# Mutating a nanobody against a DUF2442 domain-containing protein

The target is a DUF2442 domain-containing protein from Phycisphaerae.

Target sequence: MKSSKRGQNTSDLEVTNISQHGFWLWLNGTEYFLPFARFPWFKDATIAEITDVELLHGHHLHWPRLDVDLSAEMLQDPTKYPLVSK

Starting nanobody, numbered sequentially rather than by an antibody scheme: QVQLQESGGGLVQAGGSLRLSCAASGITLSRAIVAWYRQTPGKQRERIAIIYKTGRTAYVDSVKGRFTISRDDAKNTMYLQMNSLIPEDTAVYYCNLMIPTPEELGMFWGRGTQVTVSS

Structure prediction before any mutation:
């Protein structure tokens, strides 16, 4: 059944690639890169943890296995959301 | 404002144990992902242990089996139990607190505590 529905998963939300520097996320027709330098909690996460992501209310990204919450806006306009280190 | 205060460092003989503590104020620890880093002179600060809000932990190979990260959310404190210490563990140890939310995206560092392992 899953293999017979081409295109449905590629139009919503999916982690598409993971590298040593970060990972790529497909969200509603656009692909975004999340560098580990900006999101250091993902660096030591497992593939299962990173790929288990859901979109809530059209704008809230939630990783249930990590209990991490980001907004779609953080990916769409990264200059507004710098990582503040103190 | 978030403040982190490490304690428990010092001089210990090789083979010994130390327990580092990091007390947090200005934030409820349960909302954070926490980690310990260490730094030796001339080298980059290295993350050696992390504990996620779910309780899952990860360690670098050099400390795996010897160090244990933990958190006590009731005391708003995180810990690093260090066993079977070797001279190569000598470093300044830093606690690190990460807030992964749109409202409070940030990282916070303690001032560091020195651990010296003598042979």
């Amino acid at each position: 059944m899953k293999s017979s529905k081409r295109g449905q998963n590629t139009s919503d939300l999916e982690v598409t690639n993971i590298s040593q520097h970060g990972f790529w996320l497909w969200l509603n027709g656009t692909e975004y890169f999340l560098p580990f330098a900006r999101f250091p909690w993902f660096k030591d996460a497992t593939i299962a943890e990173i790929t288990d992501v859901e979109l809530l209310h059209g704008h809230h990204l939630h990783w249930p296995r990590l209990d991490v919450d980001l907004s779609a806006e953080m990916l769409q306009d990264p200059t507004k959301y710098p990582l503040v280190s103190k | 404002q978030v403040q982190l205060q490490e304690s428990g460092g010092g001089l210990v003989q090789a083979g010994g144990s130390l327990r580092l503590s990091c007390a947090a104020s200005g934030i409820t620890l349960s909302r954070a992902i926490v980690a310990w880093y260490r730094q030796t002179p001339g080298k980059q600060r290295e993350r050696i242990a992390i504990i996620y809000k779910t309780g899952r932990t990860a360690y670098v190979d050099s400390v795996k089996g010897r160090f244990t990260i933990s958190r006590d959310d009731a005391k708003n404190t995180m810990y690093l139990q260090m066993n079977s210490l070797i001279p190569e563990d000598t470093a300044v140890y830093y606690c690190n607190l990460m807030i992964p939310t749109p409202e409070e995206l940030g990282m916070f560092w303690g001032r560091g505590t020195q651990v010296t392992v003598s042979s």

All structures and changes in binding described here are computer predictions, not laboratory measurements.

## 1. P100K/P102Q

In the nanobody's CDR3, P100 rests against target W41 and V68 and shares a backbone hydrogen bond with D69, while P102 lies along target D69, L70, S71 and M74. Predicted binding is sharply reduced, and the mutant has no reliable docked position. Long, polar side chains may suit this partly hydrophobic surface poorly. The starting design remains the parent, the sequence on which further mutations are made.

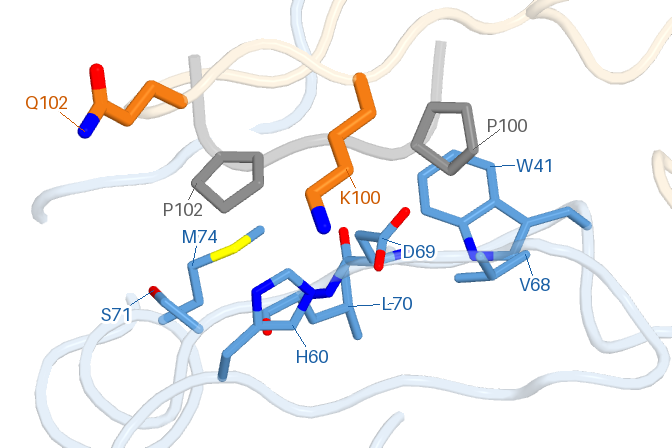
P100K/P102Q overlaid on the parent's pose near target W41, V68 and D69, with old side chains gray, new ones orange and target residues blue. Only one of the repeated predictions is pictured each time, with dashes for its possible hydrogen bonds; the description keeps to bonds found in a majority of the models.

## 2. I33Y/Y52L

CDR1 residue I33 touches target W41. Y52, in CDR2, hydrogen-bonds to the backbone of target W41 and A45 and leans on L66. The mutant ranks far worse, with no convincing complex. Leucine cannot make side-chain hydrogen bonds, and a tyrosine at 33 may crowd W41. Either could be responsible.

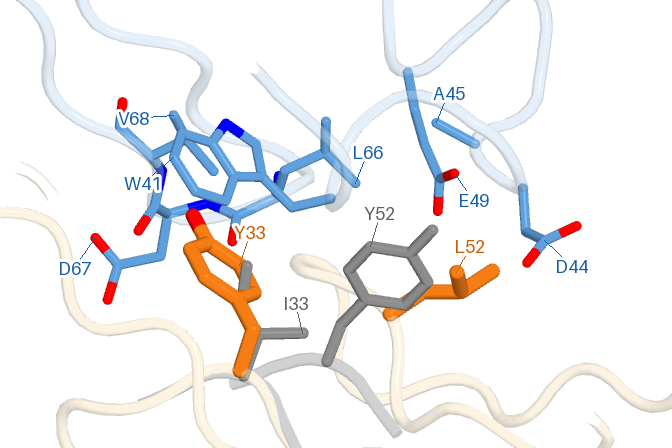
I33Y/Y52L superimposed on the parent's pose, beside target W41, A45 and L66.

## 3. T54A/R56Q

Both positions are in CDR2. T54 contacts target L66, and R56 forms a salt bridge with target E49 and a hydrogen bond to the D44 backbone. Predicted affinity is much lower, and the binding mode becomes uncertain. Glutamine lacks the charge to pair with E49, a plausible cause, although alanine also offers L66 less surface.

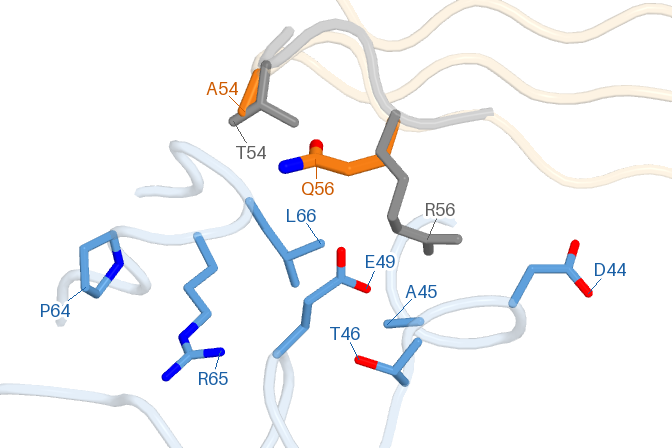
T54A/R56Q placed on the parent's pose, with target D44, E49 and L66.

## 4. I99T/P100L

CDR3 residue I99 only grazes target W41, whereas its neighbor P100 sits against W41 and V68. The pair is computed to be strongly unfavorable, leaving no dependable pose. Leucine is hydrophobic, so polarity cannot explain every setback involving position 100. Space there may be tight, or I99 may help shape the loop.

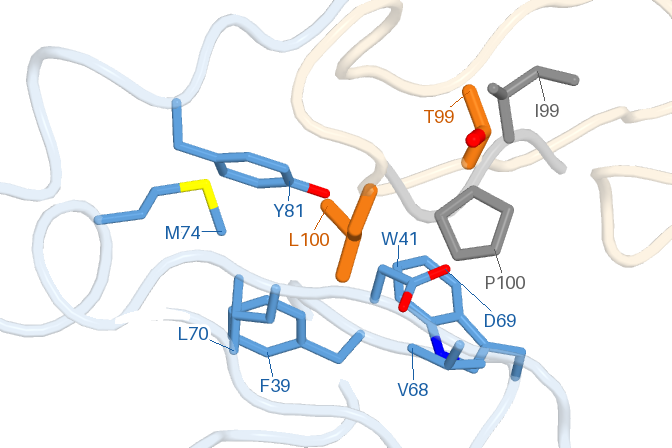
I99T/P100L near target W41, V68 and D69.

## 5. R56E/T101Y/L105G/M107G

R56 pairs with target E49, and CDR3 residue T101 brushes D69. Further along the loop, L105 nestles among target W41, M74, Y81 and L83, and M107 covers P40, L83 and S85. This combination is expected to reduce affinity greatly, and no trustworthy complex emerges. Glutamate would face a like charge, while the glycines remove hydrophobic packing and loosen the loop. No single cause can be picked out.

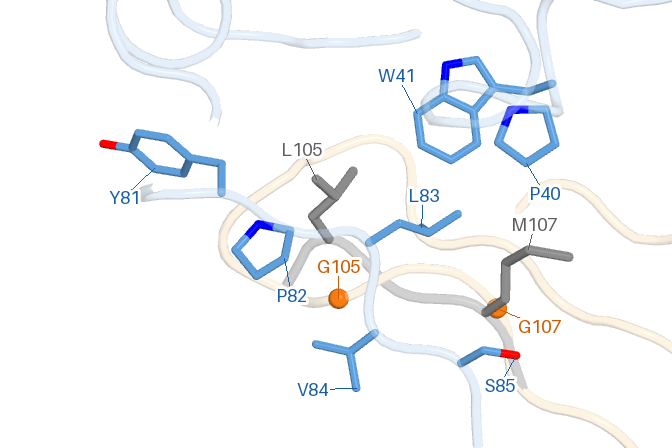
L105G and M107G mapped onto the parent's pose, among target P40, W41, Y81 and L83.

## 6. Y52H/I99W

Y52 hydrogen-bonds to the target backbone at W41 and A45, and I99 sits at the fringe of W41. The mutant ranks far below the parent and cannot be placed with confidence. Histidine is aromatic and polar but may be too short to reproduce the tyrosine's bonds. The bulky tryptophan could also distort CDR3.

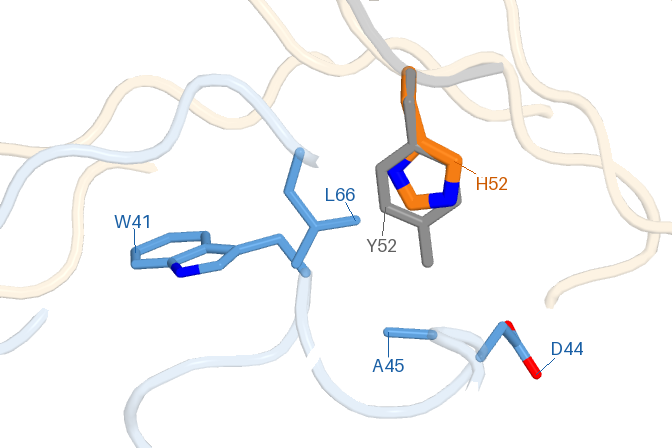
Y52H overlaid on the parent's pose, next to target W41, A45 and L66.

## 7. I99D/M107A

I99 makes little contact with the target. M107 lies across target P40, L83 and S85, and its backbone bonds to V84 and K86. Predicted binding is greatly reduced, with no settled pose. Alanine could keep the backbone bonds but little of the packing, and aspartate puts a charge where the loop may need a hydrophobic residue.

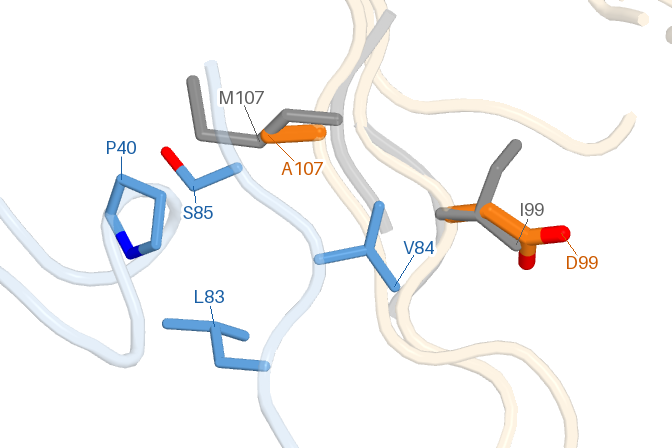
I99D/M107A with target P40, L83, V84 and S85.

## 8. R56Q/F108K

R56 engages target D44 and E49, while F108, at the end of CDR3, lies against target K86. Again predicted affinity is far lower and the docking unreliable. R56Q is shared with mutant 3, which strengthens the suspicion that the arginine matters. It is not proof, since a lysine at 108 might also repel K86.

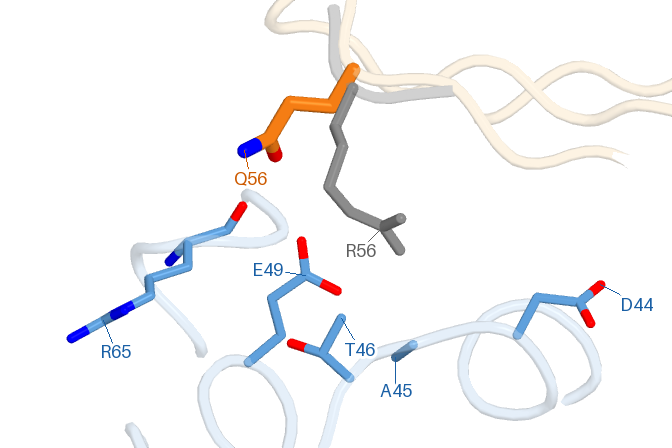
R56Q superimposed on the parent's pose, near target D44 and E49.

## 9. A58G/M107Y

A58, in CDR2, lightly touches target D44, and M107 packs against target P40, L83 and S85. The mutant ranks worse, though it still docks.

Y107 keeps P40, L83 and the backbone bonds but loses S85, and G58 has no stable contact. Nanobody framework residue R47 gains a hydrogen bond to the target K43 backbone. CDR2, however, loosens: I50 leaves target D44, and Y52 and R56 lose their bonds to the backbone of A45 and D44, respectively. A more flexible glycine or a shift imposed by the tyrosine could explain this.

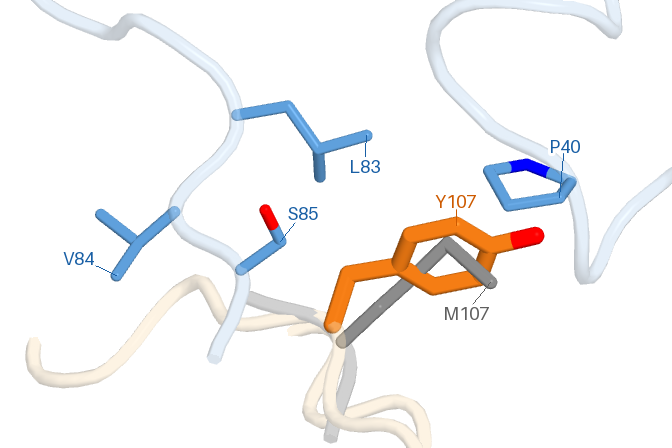
M107Y against target P40, L83, V84 and S85.

## 10. L105Y/G106A

L105 occupies the hydrophobic patch formed by target W41, M74, Y81 and L83, and G106 skims L83 and V84. Predicted binding is improved, and this mutant becomes the parent.

Y105 retains the leucine's partners, reaches target F39 and P82, and hydrogen-bonds to the R38 backbone. A106 now rests on target V84, although M107 loses P40. Fuller coverage of the patch probably helps, and alanine may also stiffen the loop.

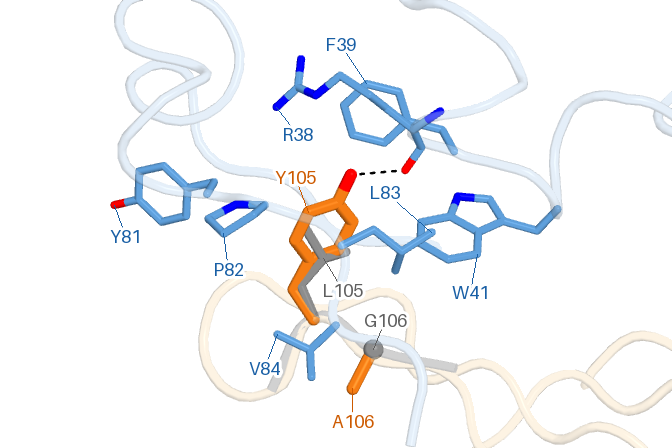
L105Y/G106A among target R38, F39, W41, P82 and V84.

## 11. I50R/K53N/R56N/A106T

In CDR2, I50 touches target D44, K53 forms a salt bridge with D67 and bonds to its backbone, and R56 pairs with E49. A106 contacts target V84. The set is computed to be highly unfavorable, with no credible pose. The asparagines give up the charge pairing with D67 and E49, and an arginine at 50 apparently cannot compensate. Where a charge sits seems to matter.

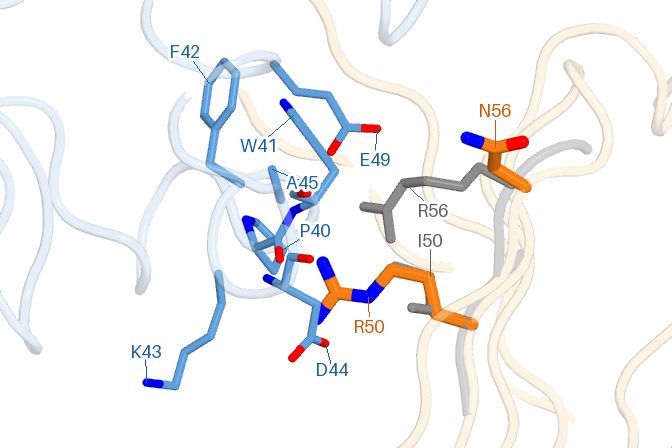
I50R and R56N placed on the parent's pose, near target D44 and E49.

## 12. R56Y/M98W/Y105L/A106Y

R56 pairs with target E49. In CDR3, M98 rests on target P40 and W41, Y105 fills the hydrophobic patch, and A106 meets V84. Predicted affinity is much lower, and no binding mode is well supported. Leucine at 105 docked in the starting design, so the lost charge or crowding by the new aromatic rings is a likelier cause.

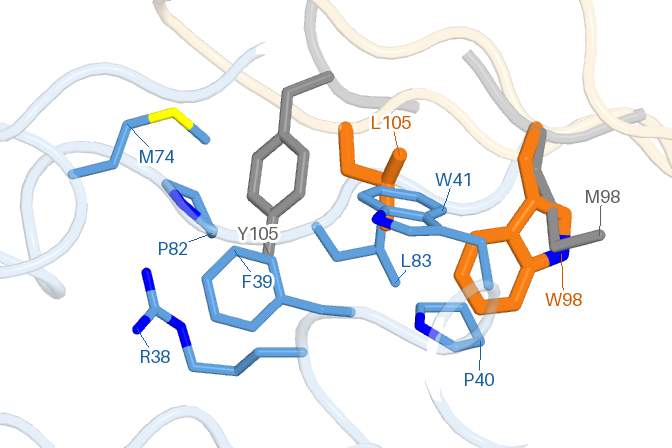
M98W and Y105L overlaid on the parent's pose, around target F39, P40 and W41.

## 13. P100A/M107Q

P100 contacts target W41 and V68, and M107 contacts L83 and S85. Both also make backbone hydrogen bonds to the target. The mutant ranks worse than the parent.

A100 and Q107 preserve all of these interactions. The losses are nearby, where P102 slips off target M74 and A106 off V84. A subtle shift of the loop may be responsible, but the contacts at the mutated positions do not explain the result.

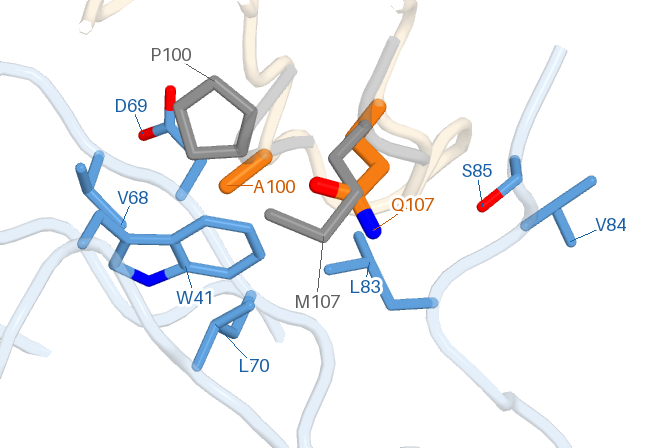
P100A/M107Q with target W41, V68, L83 and S85.

## 14. V34L/P102I/Y105I/M107Q

V34, in CDR1, has no lasting target contact. P102 lies along target D69, L70 and S71, Y105 fills the hydrophobic patch and bonds to the R38 backbone, and M107 covers L83 and S85. Together the mutations are expected to enhance affinity, and this mutant is the new parent.

I102 reaches target H60, and its backbone hydrogen-bonds to S71, perhaps because it has the amide hydrogen that proline lacks. I105 keeps the hydrophobic contacts and trades the R38 bond for a backbone bond with target V84. Q107 hydrogen-bonds to target S85, and L34 stays clear of the target.

These gains seem to outweigh the loss of the P100 bond to target D69 and the W109 bond to S85. No mutation can take sole credit, and M107Q was also part of the lower-ranked mutant 13.

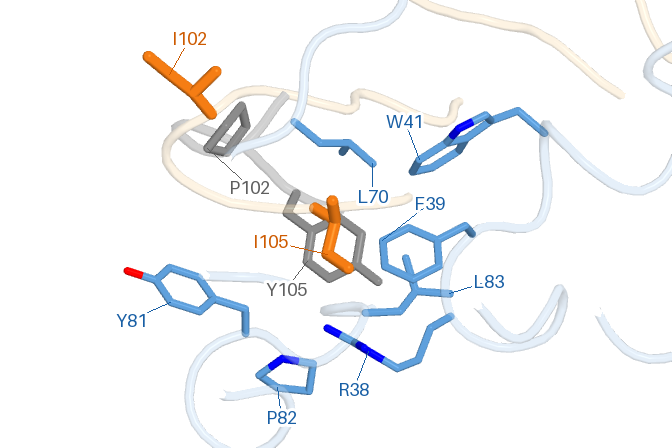
P102I and Y105I near target F39, W41, L70 and L83.

## 15. P100A/T101S

In this parent, P100 touches target W41 and V68 but no longer bonds to D69. T101 has only glancing contact with target D69, L70 and M74. Predicted affinity is higher, and both mutations are carried forward.

A100 keeps W41 but not V68, and S101 makes a backbone hydrogen bond with target D69. Framework W109 gains a backbone bond with target K86, while I102 loses its D69 contact and S71 bond, and R56 no longer packs against E49. Smaller, less constrained residues may let the loop settle against the target's strand. Given mutant 13, the effect of P100A probably depends on its neighbors.

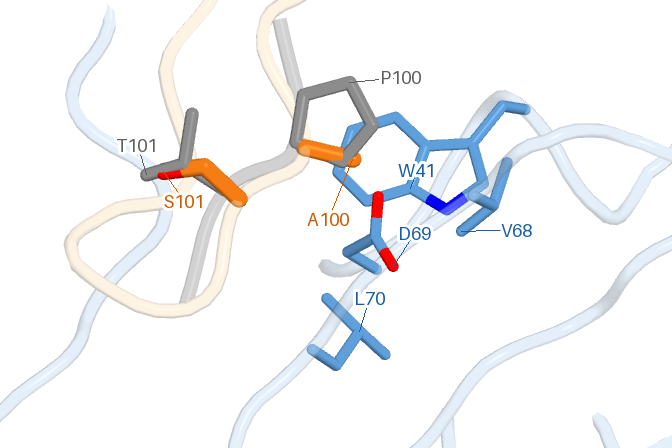
P100A/T101S beside target W41, V68, D69 and L70.

## 16. S101Y/I105Y

S101 makes the backbone bond with target D69, and I105 is surrounded by target R38, F39, W41, M74, P82 and L83. Predicted binding is sharply reduced, so the parent stays.

Y101 loses the D69 bond, although A100 picks one up. Y105 sits differently than in mutant 10, turning toward target L70 and S71 and leaving F39, P82 and L83. Y52 also stops packing against target W41. Since tyrosine at 105 was accommodated earlier, the likely problem is its fit in this altered loop, the bulk at 101, or both.

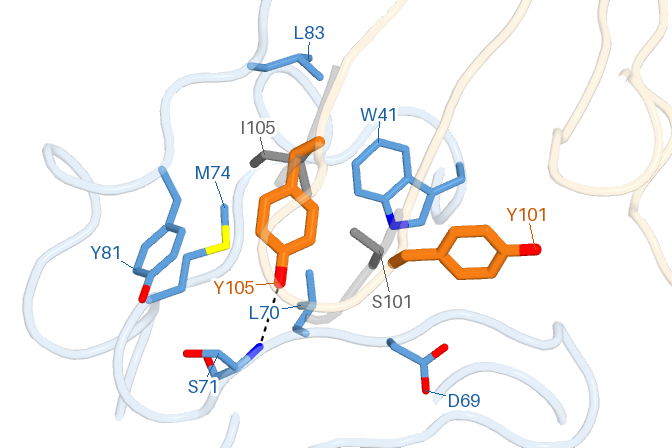
S101Y/I105Y among target W41, D69, L70, S71 and L83.

## 17. I33P/I102V/E103D/I105V

I33 touches target W41, I102 contacts H60, L70 and S71, CDR3 residue E103 grazes M74 and Y81, and I105 fills the hydrophobic patch. The mutant ranks far worse and is not kept.

P33 and D103 make much the same contacts as their predecessors. V102 keeps target H60 and gains a backbone bond to S71 but stops packing against L70 and S71, and V105 loses R38 and P82. Polar contacts regained by CDR2 do not compensate. The valines may be too short, though proline could also strain CDR1.

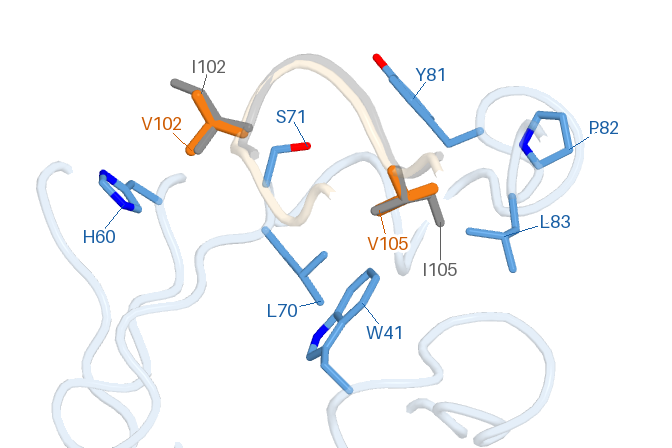
I102V and I105V near target H60, L70, P82 and L83.

## The final design

Mutant 15 is the best overall. It carries V34L/P100A/T101S/P102I/L105I/G106A/M107Q, ranks far better than the starting design, and has a confidently predicted interface.

Final sequence: QVQLQESGGGLVQAGGSLRLSCAASGITLSRAILAWYRQTPGKQRERIAIIYKTGRTAYVDSVKGRFTISRDDAKNTMYLQMNSLIPEDTAVYYCNLMIASIEEIAQFWGRGTQVTVSS

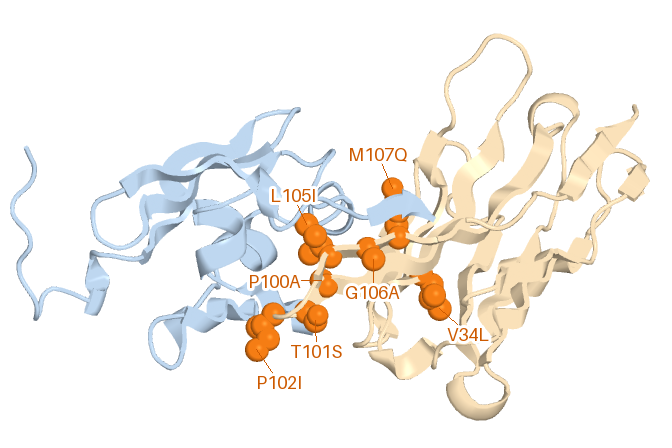
The final complex, with the target pale blue, the nanobody pale orange and side chains that differ from the start as orange spheres.

## What this target wants

Because every mutant combines several mutations, preferences at single positions are inferences.

The predictions favor hydrophobic coverage of target W41 and its surroundings, supplied by nanobody I33, Y52, M98, A100 and I105. Position 105 appears to need a substantial side chain, with isoleucine or, in some loop contexts, tyrosine. Isoleucine at 102 extends the packing to target H60 and L70.

They also favor a CDR3 that can pair with the target's backbone, through S101 to target D69, I105 to V84, and Q107 and W109 to the V84–K86 strand. Small residues suit 100 and 101 in the final loop, and methionine or glutamine suits 107.

The target's acidic residues are best met by the original positive ones: nanobody R47 at D44, K53 at D67 and R56 at E49. Every mutant lacking R56 or Y52 fails to dock reliably.

The predictions argue against replacing those two residues or I99, putting large side chains at 100 or 101, and trimming 102, 105 or 107 to small ones.